Interviewer: The starting design is a 65-residue minibinder against L-threonylcarbamoyladenylate synthase from Bacteroidota.

The target sequence is: MQNEINDCLKVLKTGGVILFPTDTIWGLGCDATDQNAVNKVFDLKKRDKQKPLVILLYDENRLFDYVKDVPDVAFDLIELSDAPLTIIYSNAKNLAAEVIADDGSVAIRICKSDACSEVLKRFRKPIVATSANFSNKKAPADFNDISPDLIEKVDFVYNSEYYNTNKKPSQIIKINNDSTFKIIRS

The starting binder is: QFDELDDLSEKEFIIFLIFLAKNGFNVKDLAGGKSAPKDPEAYKAYVKYFKEHKEEFKELMKKYQ

Modelled complex:
């Protein structure tokens, strides 16, 4: 539904926190450009702010809005990938400070999964995606494994009947400004 | 110096996939990695192209190393 999508977008646009399925596992998320919303996610999870967050984006052409210099190899890697891929880019911009690492880098995954694509596409801005658990708890495999206490604390639950078929973490590649790259996680 | 596709590191194999895609190959059947090709005839074509174009590939590798 269209009403569910519109309600999710309204929550995101007003700085709310959502639970939503992704191309990997269920995520706790918010507008990645909204400092207050990002802080709510950290507070809710009691997460160490030194651990980088991943942000999701639907349209790889919007990478230029959030990364100063996007190396061309990034688009090759995105096109070639047949599994969830997170790319760490240098020189982040136009994002909440708490999603940017101390060295100025940001982890972005292009996600076109039916789990969340209608929200990602229509929101057009990056959405934080961190595991849907309180700190020091195991990341839930499915919606039914998410703590009821966490569900009560979020502002919206999107697509609650979605079943994730891929439970593996994404691949992670770091790309440097000179187009060299390093595999962080296969 | 590497002589076979099996000699490539994981990073080198990714660069090789980029190389193939830029030269008109469909590389989706290598998505499971070099050790699990889905189409043996496509794999033979990749091996042949690798052997015929090693120097071009080595130049591309310098860019991403």
């Amino acid at each position: 539904m269209q009403n569910e999508i519109n309600d999710c977008l309204k929550v995101l646009k007003t700085g709310g926190v959502i639970l939503f399925p992704t191309d990997t596992i269920w995520g706790l998320g918010c507008d990645a450009t909204d400092q207050n919303a990002v802080n709510k996610v950290f507070d809710l999870k009691k997460r160490d702010k030194q651990k980088p967050l991943v942000i999701l984006l639907y349209d790889e052409n919007r990478l230029f809005d959030y990364v100063k210099d996007v190396p061309d190899v990034a688009f090759d890697l995105i096109e070639l990938s047949d599994a969830p891929l997170t790319i760490i880019y240098s020189n982040a911009k136009n994002l909440a400070a708490e999603v940017i690492a101390d060295d100025g880098s940001v982890a972005i995954r292009i996600c076109k999964s039916d789990a969340c694509s209608e929200v990602l596409k229509r929101f057009r801005k990056p959405i934080v995606a961190t595991s849907a658990n309180f700190s020091n708890k195991k990341a839930p495999a499915d919606f039914n494994d998410i703590s009821p206490d966490l569900i009560e604390k979020v502002d919206f639950v999107y697509n609650s009947e979605y079943y994730n078929t891929n439970k593996k973490p994404s691949q992670i590649i770091k790309i440097n400004n000179d187009s060299t790259f390093k595999i962080i996680r296969s | 110096q590497f002589d076979e596709l099996d000699d490539l590191s994981e990073k080198e194999f990714i660069i090789f996939l980029i190389f193939l895609a830029k030269n008109g190959f469909n590389v989706k059947d290598l998505a499971g990695g070099k050790s699990a090709p889905k189409d043996p005839e496509a794999y033979k074509a990749y091996v042949k192209y690798f052997k015929e174009h090693k120097e071009e590939f080595k130049e591309l590798m310098k860019k991403y190393q």

How does it sit?

Designer: Mostly along its first helix. Binder K11, I14 and I15 gather around target F181, on a strand, while E10 and I14 touch target I183. Binder I18 rests against D76 and L80 of a target helix, and K22 forms a salt bridge with D76. Loop residue A31 meets target D82, and Y64, on the second helix, lies against target V73, S179 and F181. All the structures and outcomes here are computed predictions, not measurements.

Interviewer: Binder E10 also hydrogen-bonds to target S186, L17 grazes L80, and K22 pairs with D76. Is E10I+L17A+K22L deleterious to binding?

Designer: Yes, it is predicted to be strongly deleterious, and no reliable pose emerges. Losing both a hydrogen bond and a salt bridge may be responsible, though the replacements cannot be separated.

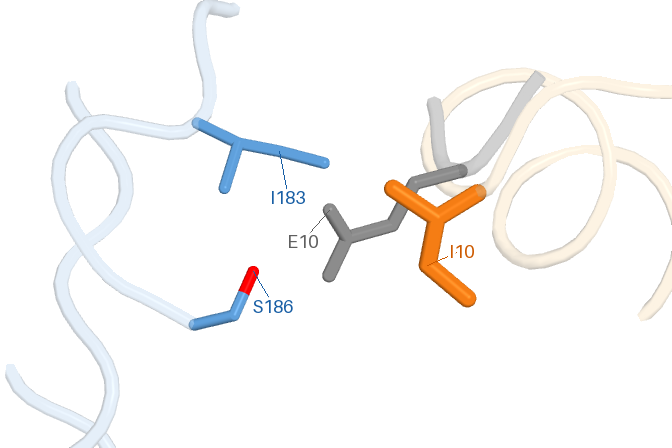
E10I, overlaid on the earlier pose near target I183 and S186, with the old side chain gray, the new one orange and target residues blue. These views use one predicted model apiece and draw its polar contacts as dashes; the text follows the consensus of the predictions, so the two can differ.

Interviewer: Binder I18 and K22 both meet target D76, while Y49, on the second helix, has no consistent contact. Would I18V+K22R+Y49A be a gain or a loss?

Designer: A predicted loss, with the binder's placement uncertain. Arginine keeps the charge, so the cause could be valine's shorter reach, or alanine weakening the binder's own fold.

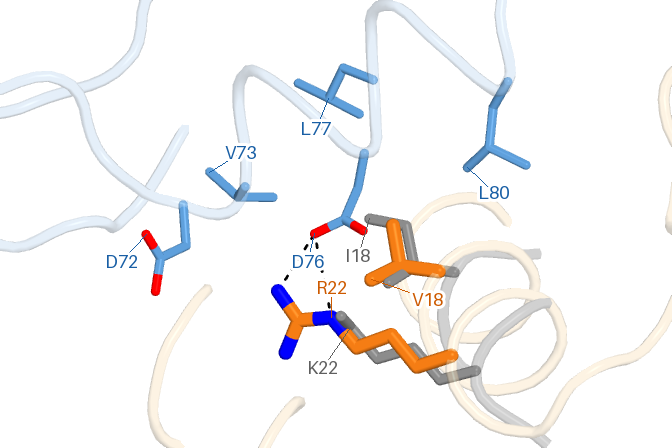
I18V and K22R near target V73, D76 and L80.

Interviewer: On the first helix, A21 only brushes target L80, next to K22 and its salt bridge. How does A21K+K22H affect the favourability of binding?

Designer: It goes up in the prediction, and this becomes the working design. K21 forms salt bridges with target D76 and E79, while H22 rests against D76 and hydrogen-bonds to it. A lysine reaching both acidic residues plausibly helps, though neither replacement is tested alone.

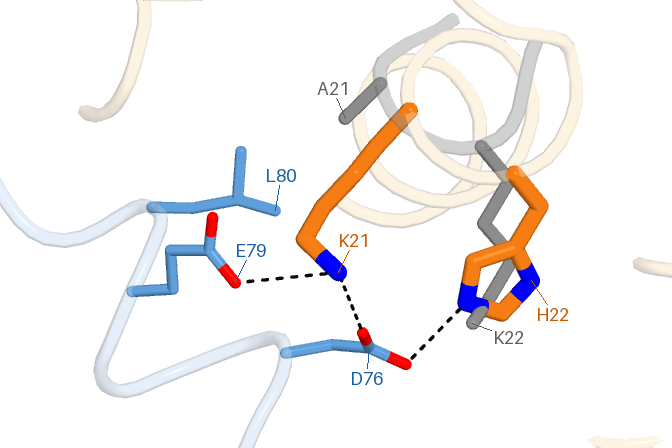
A21K and K22H beside target D76, E79 and L80.

Interviewer: In that helix, E10 contacts target I183 and S186, I15 touches F181, and L17 now leans on L80. Where does E10D+I15K+L17I land relative to the working design?

Designer: Far below it, with no dependable pose predicted. One likely cost is putting a charged lysine where isoleucine covers an aromatic ring.

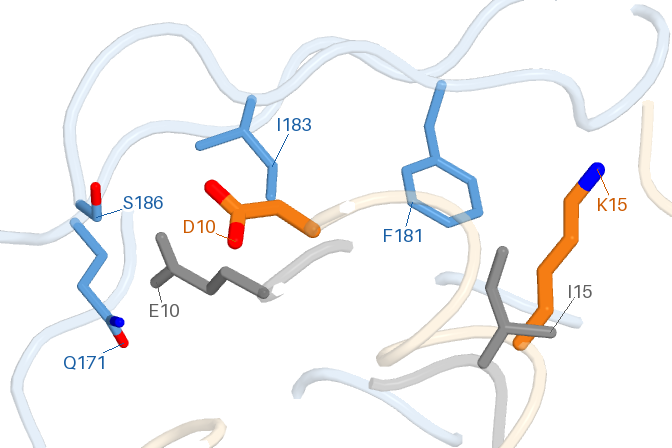
E10D and I15K near target F181, I183 and S186.

Interviewer: Between binder E10 and L17, I14 touches target F181. Is E10N+I14F+L17Y deleterious?

Designer: Yes, severely so in the prediction. There is no trustworthy pose to inspect, but two larger aromatic rings may crowd this face of the helix.

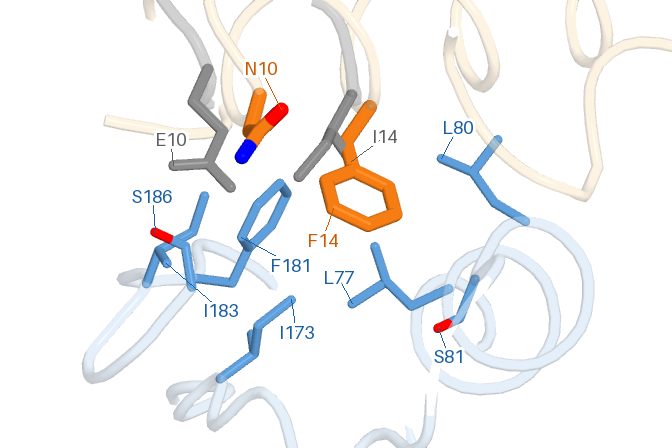
I14F and E10N among target L77, I173, F181 and I183.

Interviewer: Take just binder E10, at target I183 and S186, and I15, at F181. Would E10I+I15L be a gain or a loss?

Designer: A large predicted loss. I10 still touches I183 and L15 still touches F181, but the hydrogen bond to S186 disappears. That, or leucine's different branching, may matter; the contacts hardly explain so large a drop.

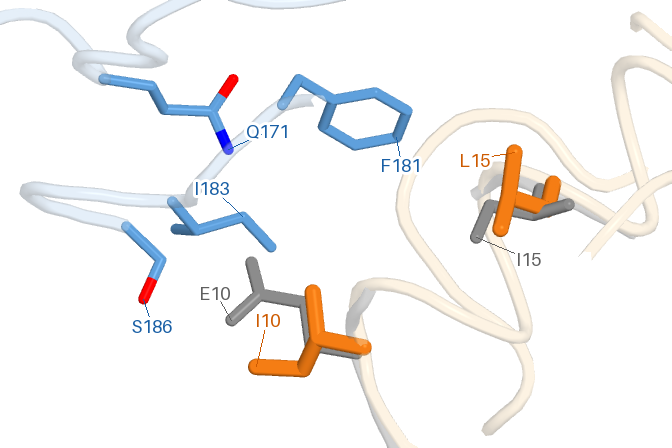
E10I and I15L beside target F181, I183 and S186.

Interviewer: Binder K11 touches target F181 and I183 and hydrogen-bonds to the F181 backbone. In the binder's loop, D29 has no stable contact and G32 skims target D82. What does K11N+D29G+G32R do to favourability?

Designer: Predicted favourability rises, and all three replacements carry forward. N11 hydrogen-bonds to the backbone of both F181 and I183, G29 makes a backbone hydrogen bond with target L80, and R32 finds no lasting partner. Binder I18 also gains F181, and L30 gains target L80 and S81. Asparagine's amide can both donate and accept hydrogen bonds, which suits a strand edge, and glycine may let the loop settle closer.

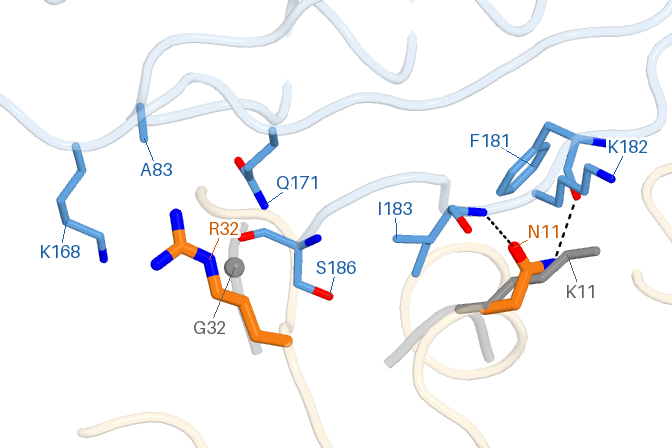
K11N and G32R with target A83, F181 and I183.

Interviewer: Binder H22 hydrogen-bonds to target D76, and Y46, on the second helix, has no regular target partner. Where does H22R+Y46W land?

Designer: Above the working design in the prediction, so both are kept. R22 forms a salt bridge with D76, while W46 stays unengaged. Arginine's dependable positive charge probably suits the aspartate, although tryptophan could contribute through the fold.

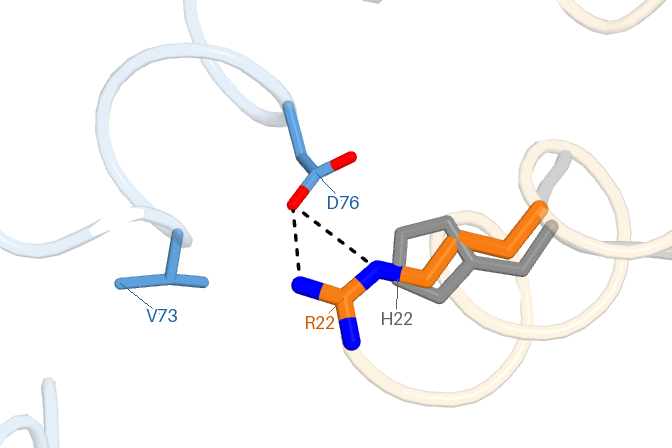
H22R near target V73 and D76.

Interviewer: Binder I14 now lies against target F181 and I183, and I18 against D76 and F181. Is I14L+I18V deleterious?

Designer: Yes, it is predicted to be. L14 adds target L77, but V18 trades F181 for V73, and binder N11 stops resting against F181. Despite new contacts elsewhere, poorer coverage of that ring may be the cost.

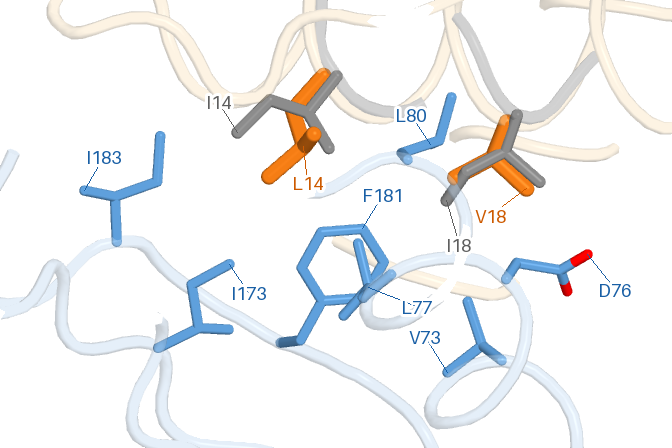
I14L and I18V among target V73, L77, F181 and I183.

Interviewer: Binder D3, near the chain's start, has no persistent contact, while loop residue L30 nestles against target L80, S81 and L85. Would D3S+L30Y be a gain or a loss?

Designer: A computed loss. Neither new residue holds a target contact. Tyrosine seemingly fails to fit the small hydrophobic patch that leucine occupies.

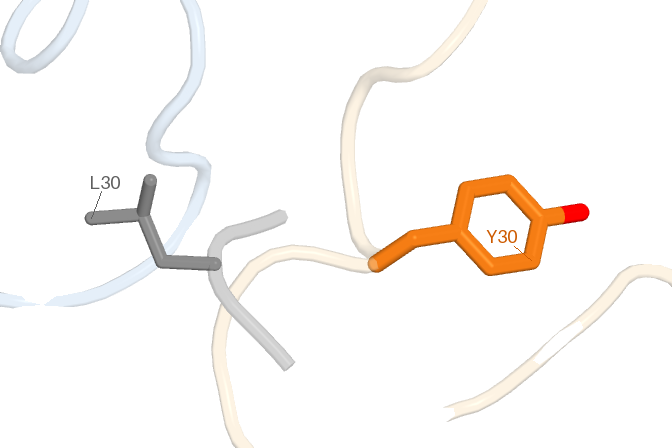
L30Y, with the old binder overlaid on the new pose and no target residue near enough to draw.

Interviewer: Binder I14 touches target F181 and I183, and G29 bonds to the L80 backbone. How is favourability affected by I14Y+G29L?

Designer: It falls sharply in the prediction. Y14 adds target I173 and a hydrogen bond to Q171, and L29 keeps the backbone bond while touching L80 and S81. But binder L30 loses L80, S81 and L85, suggesting that the added bulk displaces a useful anchor.

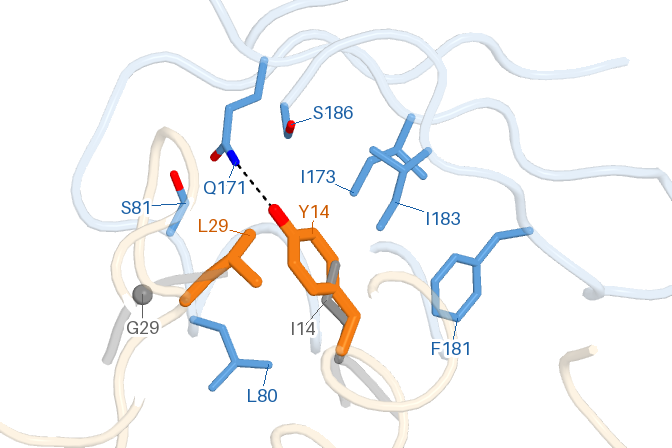
I14Y and G29L with target L80, S81, Q171 and I173.

Interviewer: Binder I14 and I18 share target F181, and loop residue V27 touches L80. Where does I14L+I18V+V27A land?

Designer: Below the working design, as computed. V18 again leaves F181, A27 scarcely reaches L80, and binder L30 loses target S81 and L85. Valine at 27 may support the loop, but the other two replacements already lose without V27A.

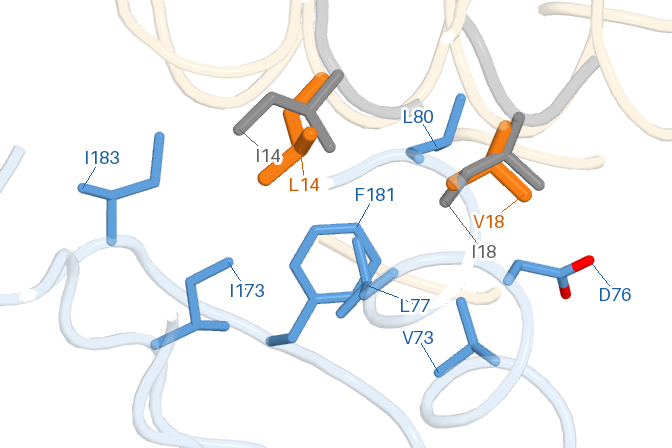
I14L and I18V near target V73, L77, I173 and F181.

Interviewer: Binder K21 bridges target D76 and E79, while loop residue K28 hydrogen-bonds to the E79 backbone. Both touch L80. Is K21L+K28P deleterious?

Designer: Yes, the predicted penalty is large. L21 still touches E79 and L80 but cannot form salt bridges, and P28 only grazes L80. Binder N11 and G29 also lose their hydrogen bonds to the target backbone, though L30 gains one. Lost charge and a stiffer loop may together shift the interface.

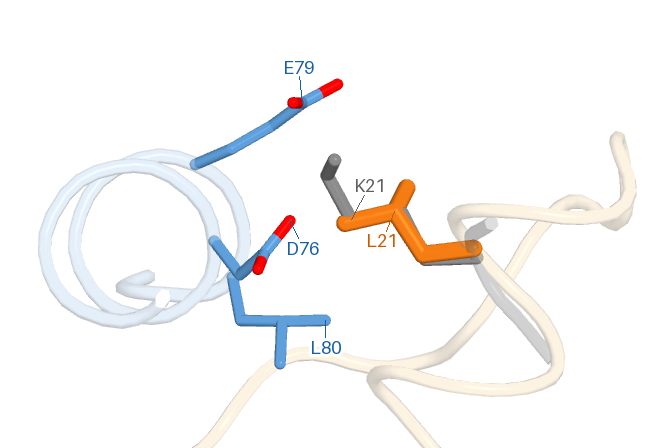
K21L beside target D76, E79 and L80.

Interviewer: Binder K21 and R22 pair with that acidic patch, and L30 covers target L80, S81 and L85. Would K21A+R22E+L30A be a gain or a loss?

Designer: A heavy predicted loss, with no convincing pose. Removing the salt bridges, putting a negative charge near target D76 and trimming the loop's leucine could each contribute.

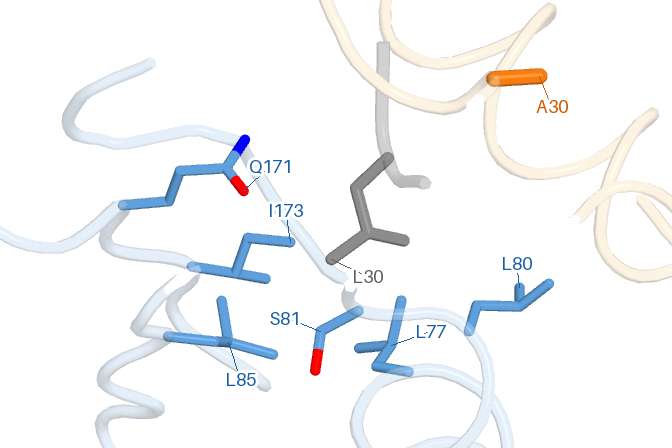
L30A, overlaid on the earlier pose near target L80, S81 and L85.

Interviewer: Binder I18 contacts target D76 and F181, and the terminal Q65 just brushes T180. What happens to favourability with I18M+Q65M?

Designer: Computed favourability drops steeply. M18 adds target V73 and L80, and M65 remains marginal, but binder K21 loses its salt bridge to D76. The longer methionine may disturb that pairing.

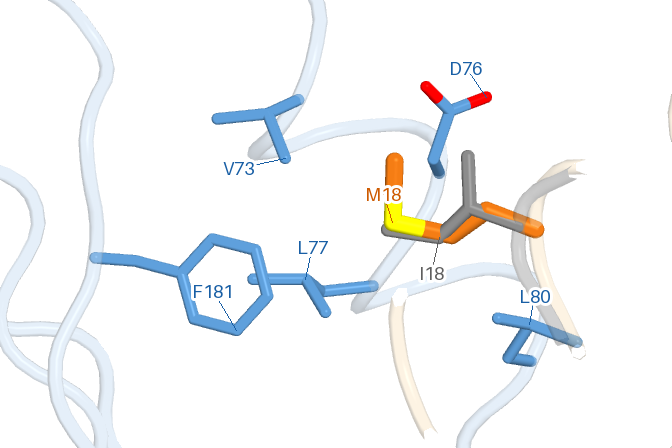
I18M among target V73, D76, L80 and F181.

Interviewer: Binder E10 now only skims target I183, I18 meets D76 and F181, and L30 occupies the patch around L85. Where does E10D+I18V+L30R land?

Designer: The prediction puts it below the working design. D10 stays peripheral, V18 exchanges F181 for target V73, and R30 leaves its patch for Q171. Binder K34 also comes close to target K168, so repulsion may compound the lost hydrophobic contacts.

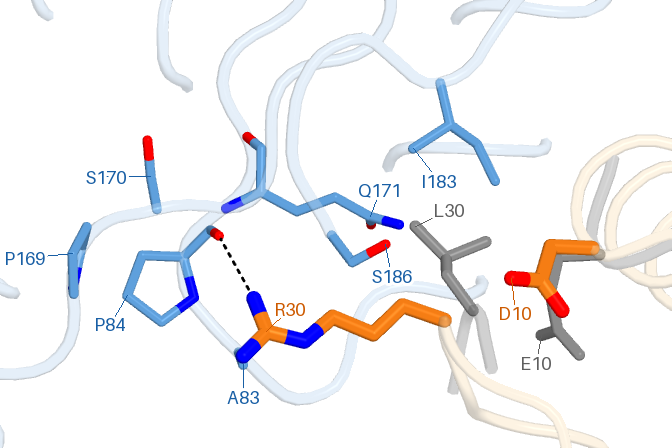
L30R and E10D with target Q171, I183 and S186.

Interviewer: Binder I14 sits on target F181 and I183, and K28 holds the E79 backbone and touches L80. Is I14Y+K28R deleterious?

Designer: Yes, predicted binding is much worse. Y14 again reaches target Q171 and I173, but R28 loses the hydrogen bond and binder L30 loses L85. Both variants containing Y14 loosen L30, which suggests crowding by tyrosine without isolating it.

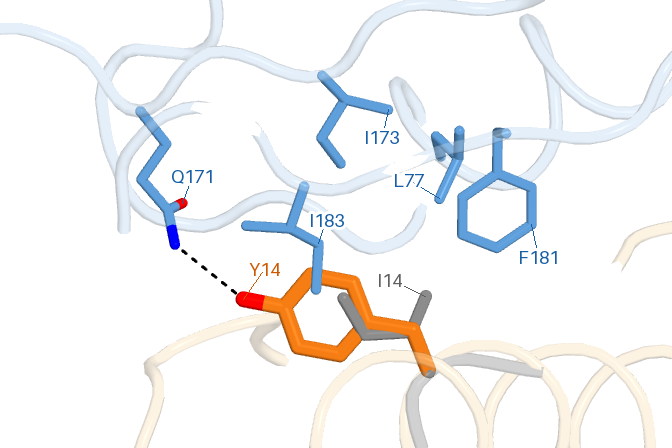
I14Y among target Q171, I173, F181 and I183.

Interviewer: Which design comes out best overall?

Designer: The one carrying K11N+A21K+K22R+D29G+G32R+Y46W. It is predicted to be far better than the start, with a confidently modelled interface.

Its sequence is: QFDELDDLSENEFIIFLIFLKRNGFNVKGLARGKSAPKDPEAYKAWVKYFKEHKEEFKELMKKYQ

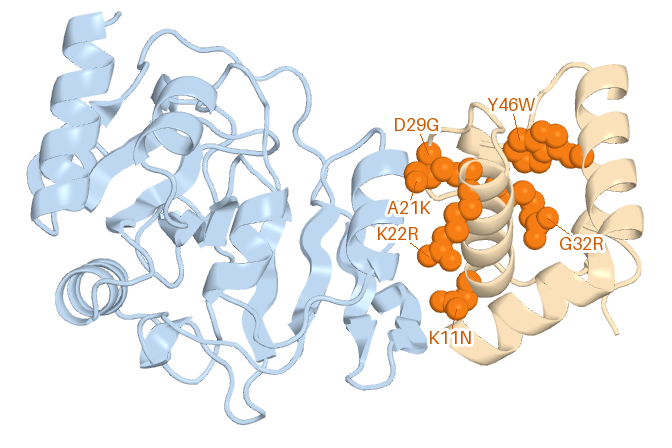
The final complex, with the target pale blue, the binder pale orange and side chains that differ from the start as orange spheres.

Interviewer: What does this target want from a binder?

Designer: The replacements come in groups, so single-position preferences are inferences. Along the target strand, the predictions favor a compact polar residue at binder position 11, with asparagine bonding to the backbone of F181 and I183. Around target F181 they favor isoleucines at 14, 15 and 18, alongside the unchanged Y64, which adds a backbone hydrogen bond.

Opposite target D76 and E79, they favor positive side chains, lysine at 21 and arginine at 22. In the binder's loop, they favor V27 against target L80, K28 bonding to the E79 backbone, glycine at 29 bonding to the L80 backbone, and leucine at 30 covering L80, S81 and L85.

They disfavor aromatic bulk at 14, shorter or longer side chains at 18, hydrophobic or acidic replacements for the positive pair, and giving up K28 or L30. Extra contacts are no guarantee: several variants touch new target residues yet fare worse in the predictions while losing a salt bridge, coverage of F181 or the loop's hold.